Minibinder design against an IclR family transcriptional regulator

Target, from Eubacteriales (possibly a single domain): MRLKEKTHRKFVEFFEKISSMYQGKDFELAYSDIQRETGAASVTLKRAIQALAEDGVIEVQPGRNSRYARFRYLLAAPDIEETPLDASAAETQDSETPSAEESARFGEVFESMTEDVRELTQLVDHLKRRVRNQEMAIALLQDRLAEIEDKLRKH

Starting binder, 73 residues: SIFEEHFREIRESLKKVEKKLEKLKEALASANPPKIKELKKQAKEIFKEIERLEKKLDKNEKEMMEAIEKLEA

The binder's two helices lay along a helical stretch of the target, from F106 to Q142. They covered hydrophobic target residues such as M113, L120, L127 and I138, with salt bridges to D116, K128, R130 and E135 alongside. All structures and binding effects here were computed, not measured, and may be mistaken.

Each step made replacements in the parent, the best binder up to that point.

Step 1. The predicted effect of L28D/L57Y/E61Q on binding was negative. No reliable pose emerged. In the parent, L28 rested on target F110 and M113, L57 on target R130, V131 and Q134, and E61 paired with target R130. Burying a charge, crowding the interface or losing the salt bridge could each have contributed.

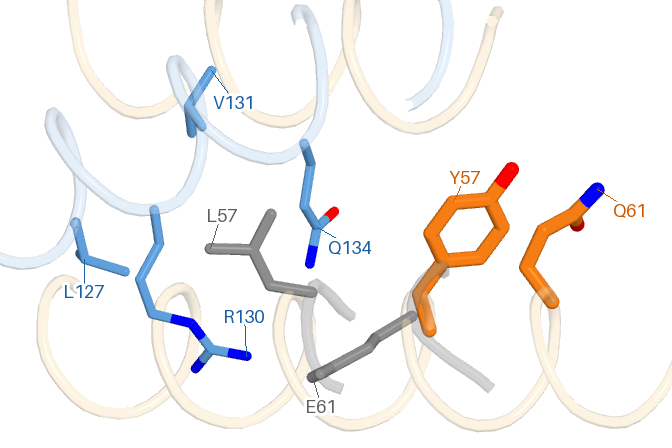
L57Y/E61Q overlaid on the parent's pose by target L127, R130, V131 and Q134, with old side chains gray, new ones orange and target residues blue. The close-ups each come from a single predicted structure, whose polar contacts are dashed; the description keeps to bonds found in a majority of the models.

Step 2. With F47N/L57R, predicted binding was roughly preserved. The pose changed, however. F47 had covered target D116, E119, L120 and L123, whereas N47 met L127 and hydrogen-bonded to R130. Position 57 moved to target I138, so this said little about tolerance in the original pose. The parent was kept.

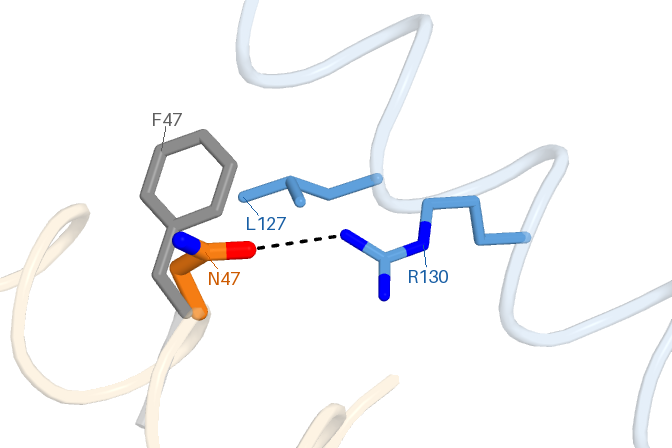
F47N with target L127 and R130, the old binder overlaid on the new pose.

Step 3. Carrying E54D/E61D/I68M, the binder was predicted to bind more readily. D54 gave up target H126 and L127, kept its salt bridge to R130 and added one to R64, though near the like-charged E28. D61 still paired with target R130 and gained hydrogen bonds to Y22 and Q134. M68 reached target M21 as well as L141. Together they seemed to engage a second part of the target, and this became the parent.

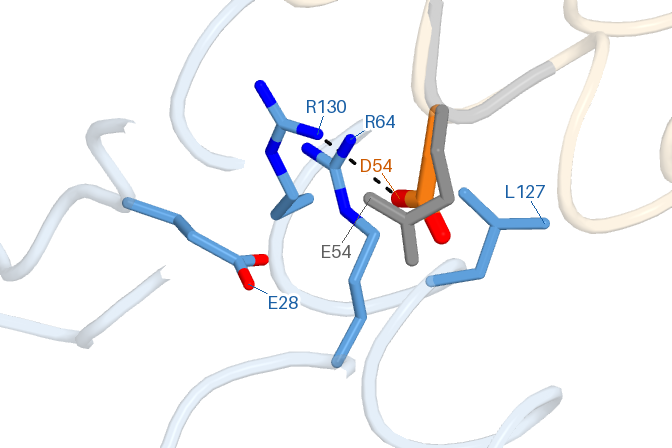
E54D with target E28, R64, L127 and R130, the old binder overlaid on the new pose.

Step 4. S1H/L28I had a strongly negative predicted effect. The variant could not be placed reliably. S1 had only grazed target Q142, while L28 lay against target F110 and M113. Isoleucine's branch near the backbone may have fitted poorly there, but neither replacement was tested alone.

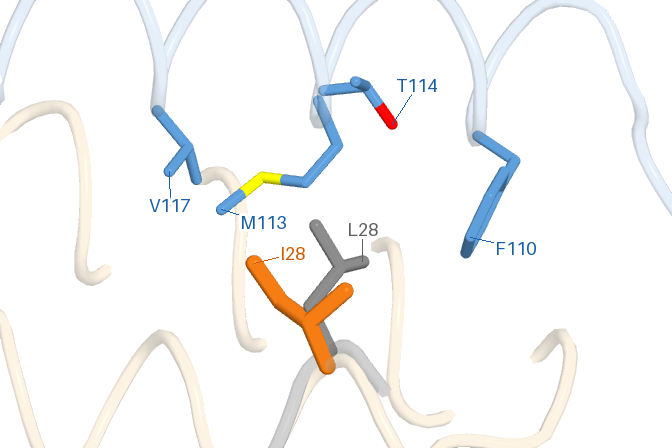
L28I overlaid on the parent's pose by target F110, M113, T114 and V117.

Step 5. In mutant L14M/L57Q, predicted binding was greatly diminished. Again there was no dependable pose. L14 had contacted target L127, K128 and V131, and L57 adjoined it on V131. More flexible side chains, one of them polar, may have loosened this central packing.

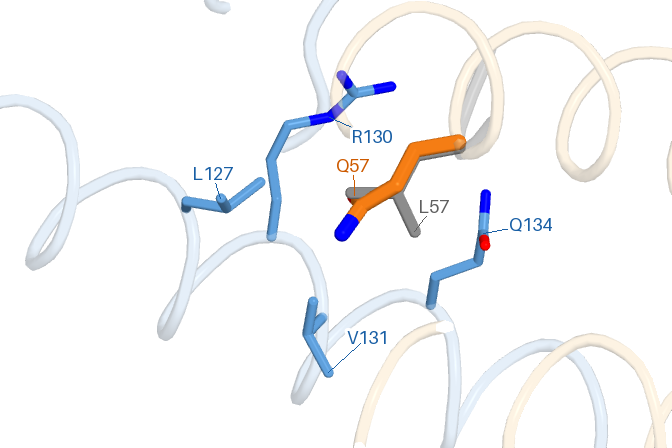
L57Q overlaid on the parent's pose by target L127, R130, V131 and Q134.

Step 6. With S1G/K25Q, the binder was expected to bind less readily. Position 1 still brushed target Q142, and Q25, like K25, lay on target V117 and hydrogen-bonded to T121. The contacts did not explain the decline.

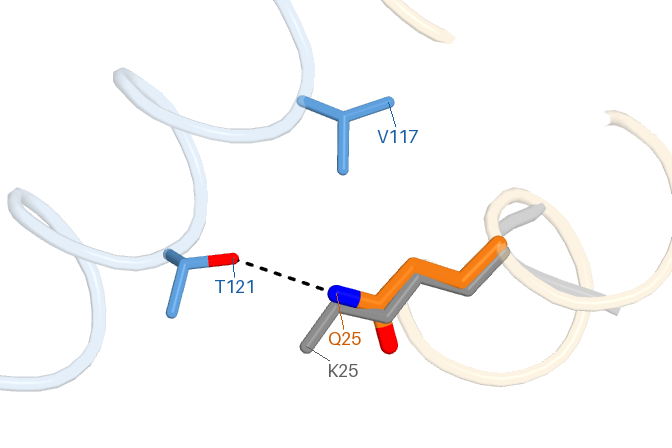
K25Q with target V117 and T121.

Step 7. The computed effect of F3I/E69M was positive. I3 kept the contact with target I138 and added Q142. M69 made no lasting contact but removed a negative charge near target E37, probably easing repulsion. Elsewhere, binder I10 reached target V131 and binder E51 paired with target R64. Both replacements were carried forward.

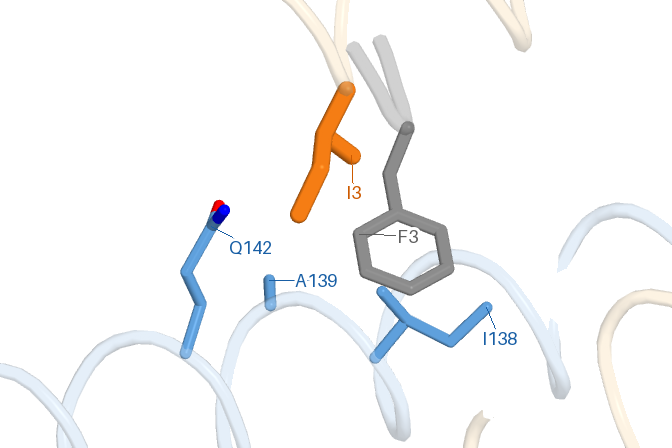
F3I with target I138, A139 and Q142, the old binder overlaid on the new pose.

Step 8. For F47A/L53A/L71V, modelled binding fell sharply. A47 scarcely reached target L120, where phenylalanine had spanned D116 to L123, and A53 nearly lost target L127. V71 still met target L145 and I148, so the hydrophobic surface left uncovered by the alanines was the likelier cause.

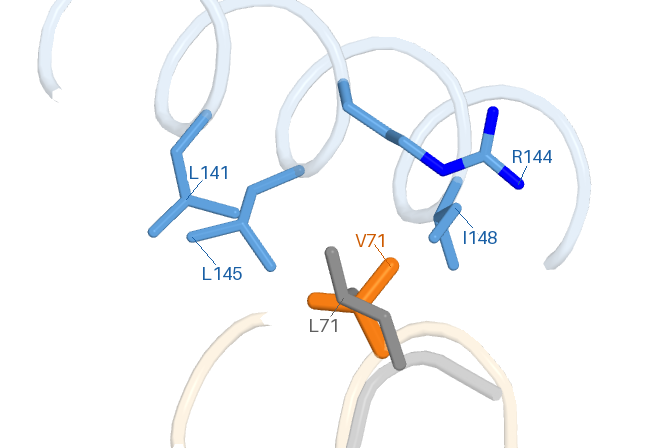
L71V with target L141, R144, L145 and I148, the old binder overlaid on the new pose.

Step 9. Bearing R11D/K55F, the binder was predicted to bind less readily. R11 had formed a salt bridge with target E135; the short, acidic D11 could not, and only skimmed target V131. Position 55 stayed marginal to target R64, which pointed to the lost charge pair.

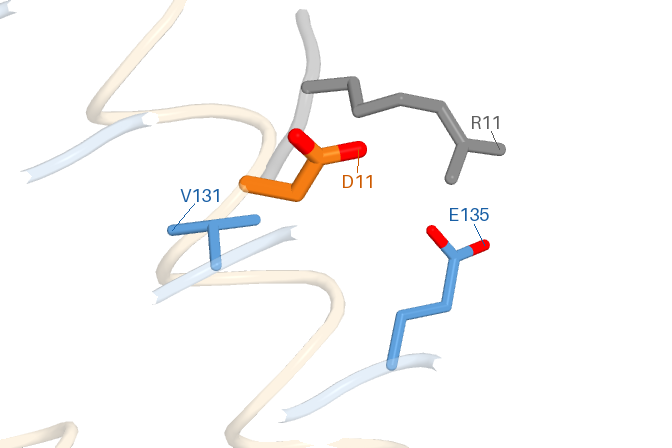
R11D with target V131 and E135.

Step 10. D54N/E72R had a positive predicted effect. N54 lost the salt bridges to target R64 and R130 but still lay against R64 and hydrogen-bonded to R130. Being neutral, it plausibly relieved repulsion from target E28. R72 lost the salt bridge to target K17 and found no steady partner. The pair entered the parent, their separate contributions unknown.

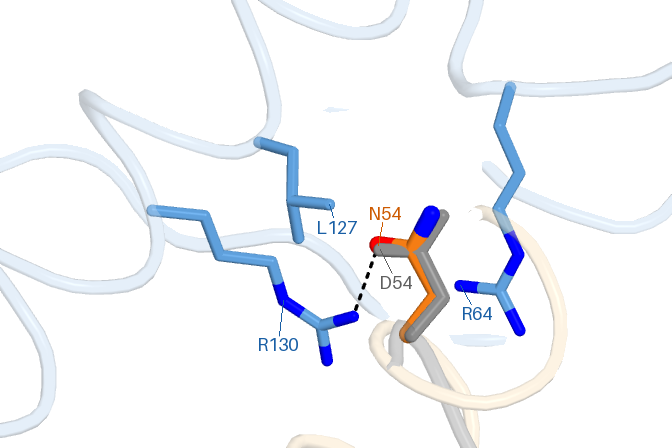
D54N with target R64, L127 and R130.

Step 11. In mutant L14W/D61V, predicted binding was much reduced. No trustworthy pose was found. Tryptophan may have been too bulky against target L127 and K128, and valine could not reproduce the polar bonds from D61 to target Y22, R130 and Q134.

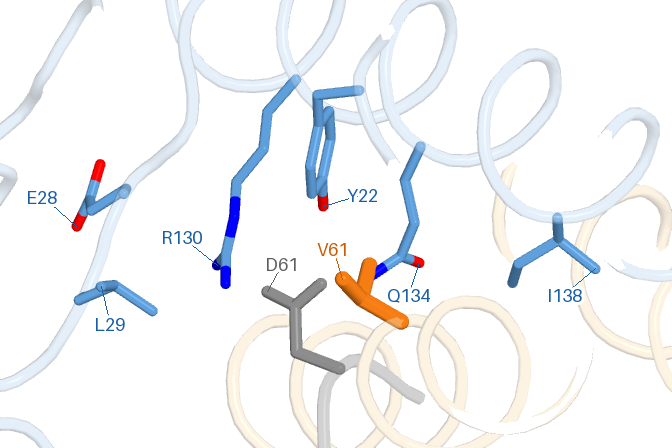
D61V overlaid on the parent's pose by target Y22, E28, L29, R130, Q134 and I138.

Step 12. With F47Y/N54T/D61T, the binder was expected to bind far less readily. Y47 hydrogen-bonded to target E119 but left D116. T54 lost target R64 and the hydrogen bonds to R130, while T61 retained only Q134. The thinned polar network around target R130 probably outweighed the new bond.

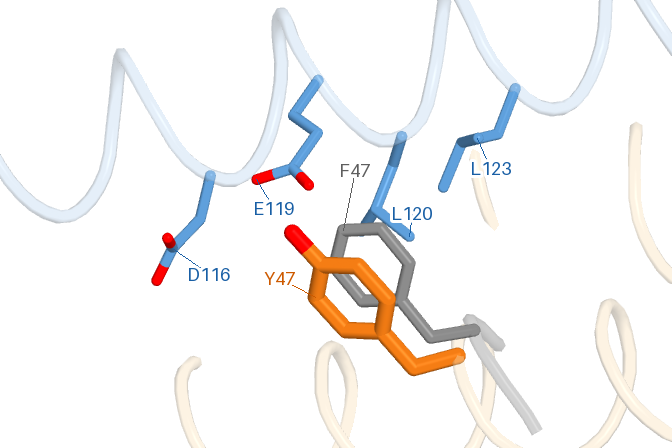
F47Y with target D116, E119, L120 and L123, the old binder overlaid on the new pose.

Step 13. The predicted effect of L28Q/K40R/A67G was about neutral. Q28 left target F110, stayed on M113 and hydrogen-bonded to T114, perhaps in compensation. R40 kept target S112 and M113 but lost the salt bridge to D116. G67 gave up only a faint contact with target L141. The parent was retained.

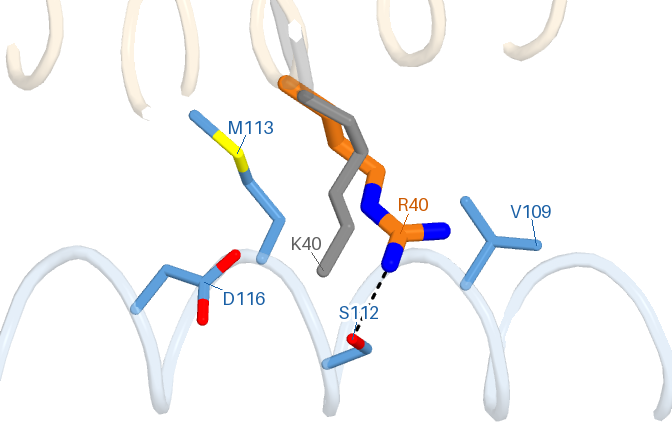
K40R with target V109, S112, M113 and D116.

Step 14. For F7I/L57Y, computed binding dropped steeply. I7 kept its target partners V131, Q134, E135 and I138, and Y57 still lay on target R130, V131 and Q134. Backbone hydrogen bonds from position 57 to target Q134 and from N54 to target R130 disappeared, although Y57 bonded to the R130 backbone. The altered shapes may have shifted the helices.

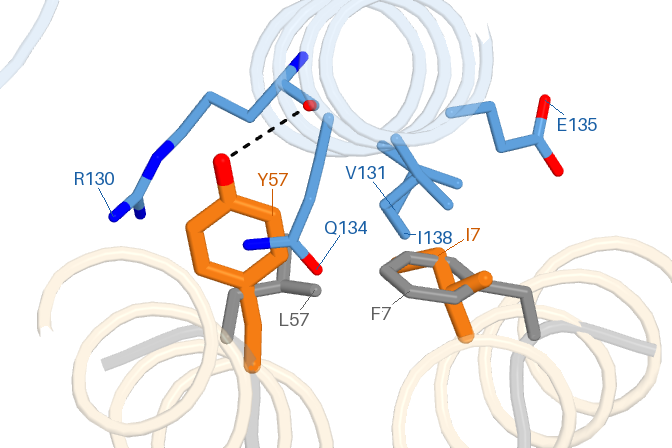
F7I/L57Y with target R130, V131, Q134, E135 and I138, the old binder overlaid on the new pose.

Step 15. Carrying E18Y/N60T, the binder was predicted to bind much less readily. It took a different pose. Y18 lost the salt bridge to target K128 and moved from V124 to V131 and R132, while T60 lost the hydrogen bond to target Q134. Those polar links may have held the helices in register.

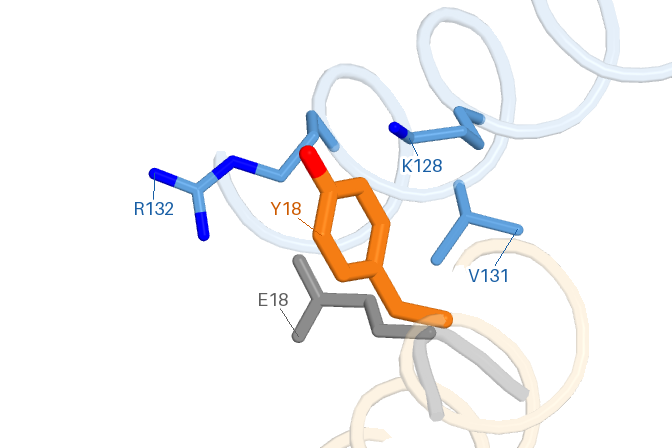
E18Y with target K128, V131 and R132, the old binder overlaid on the new pose.

Step 16. The modelled effect of F7L/I46E/D61E was strongly negative. L7 no longer reached target I138, and E46 put a charge against target L120. E61 kept target Y22 and R130 but lost the hydrogen bond to Q134. Any of these could have been costly.

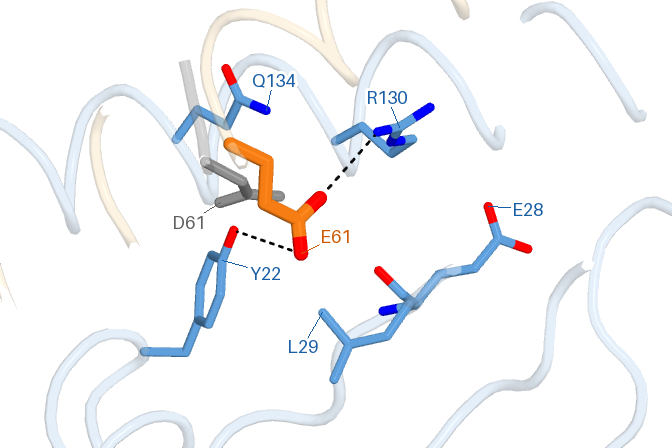
D61E with target Y22, E28, L29, R130 and Q134.

The best design came from step 10 and differed from the start by F3I/E54N/E61D/I68M/E69M/E72R. Its predicted binding was far better, with a confidently modelled interface.

Final binder: SIIEEHFREIRESLKKVEKKLEKLKEALASANPPKIKELKKQAKEIFKEIERLNKKLDKNDKEMMEAMMKLRA

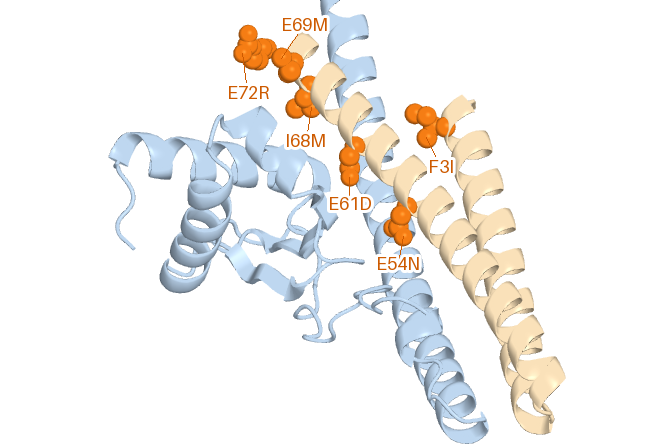
The final complex, target pale blue and binder pale orange, with side chains that differ from the start as orange spheres.

The predictions favored a continuous hydrophobic stripe along the target helix: binder F47 over target L120 and L123, leucines 14, 53 and 57 around target L127 and V131, and F7 and I3 on target I138. Binder M68 extended this to target M21 and L141. Beside the stripe, they favored short polar side chains, with binder N54, N60 and D61 engaging target R130, Q134 and Y22, and complementary charges, binder R11 for target E135 and E18 for target K128.

Because replacements always came in groups, these preferences remain inferences. The predictions argued against acids near target E28 and E37, alanines or charges in the stripe, bulky aromatics at binder positions 14 and 57, and side chains at 61 that break the network around target R130.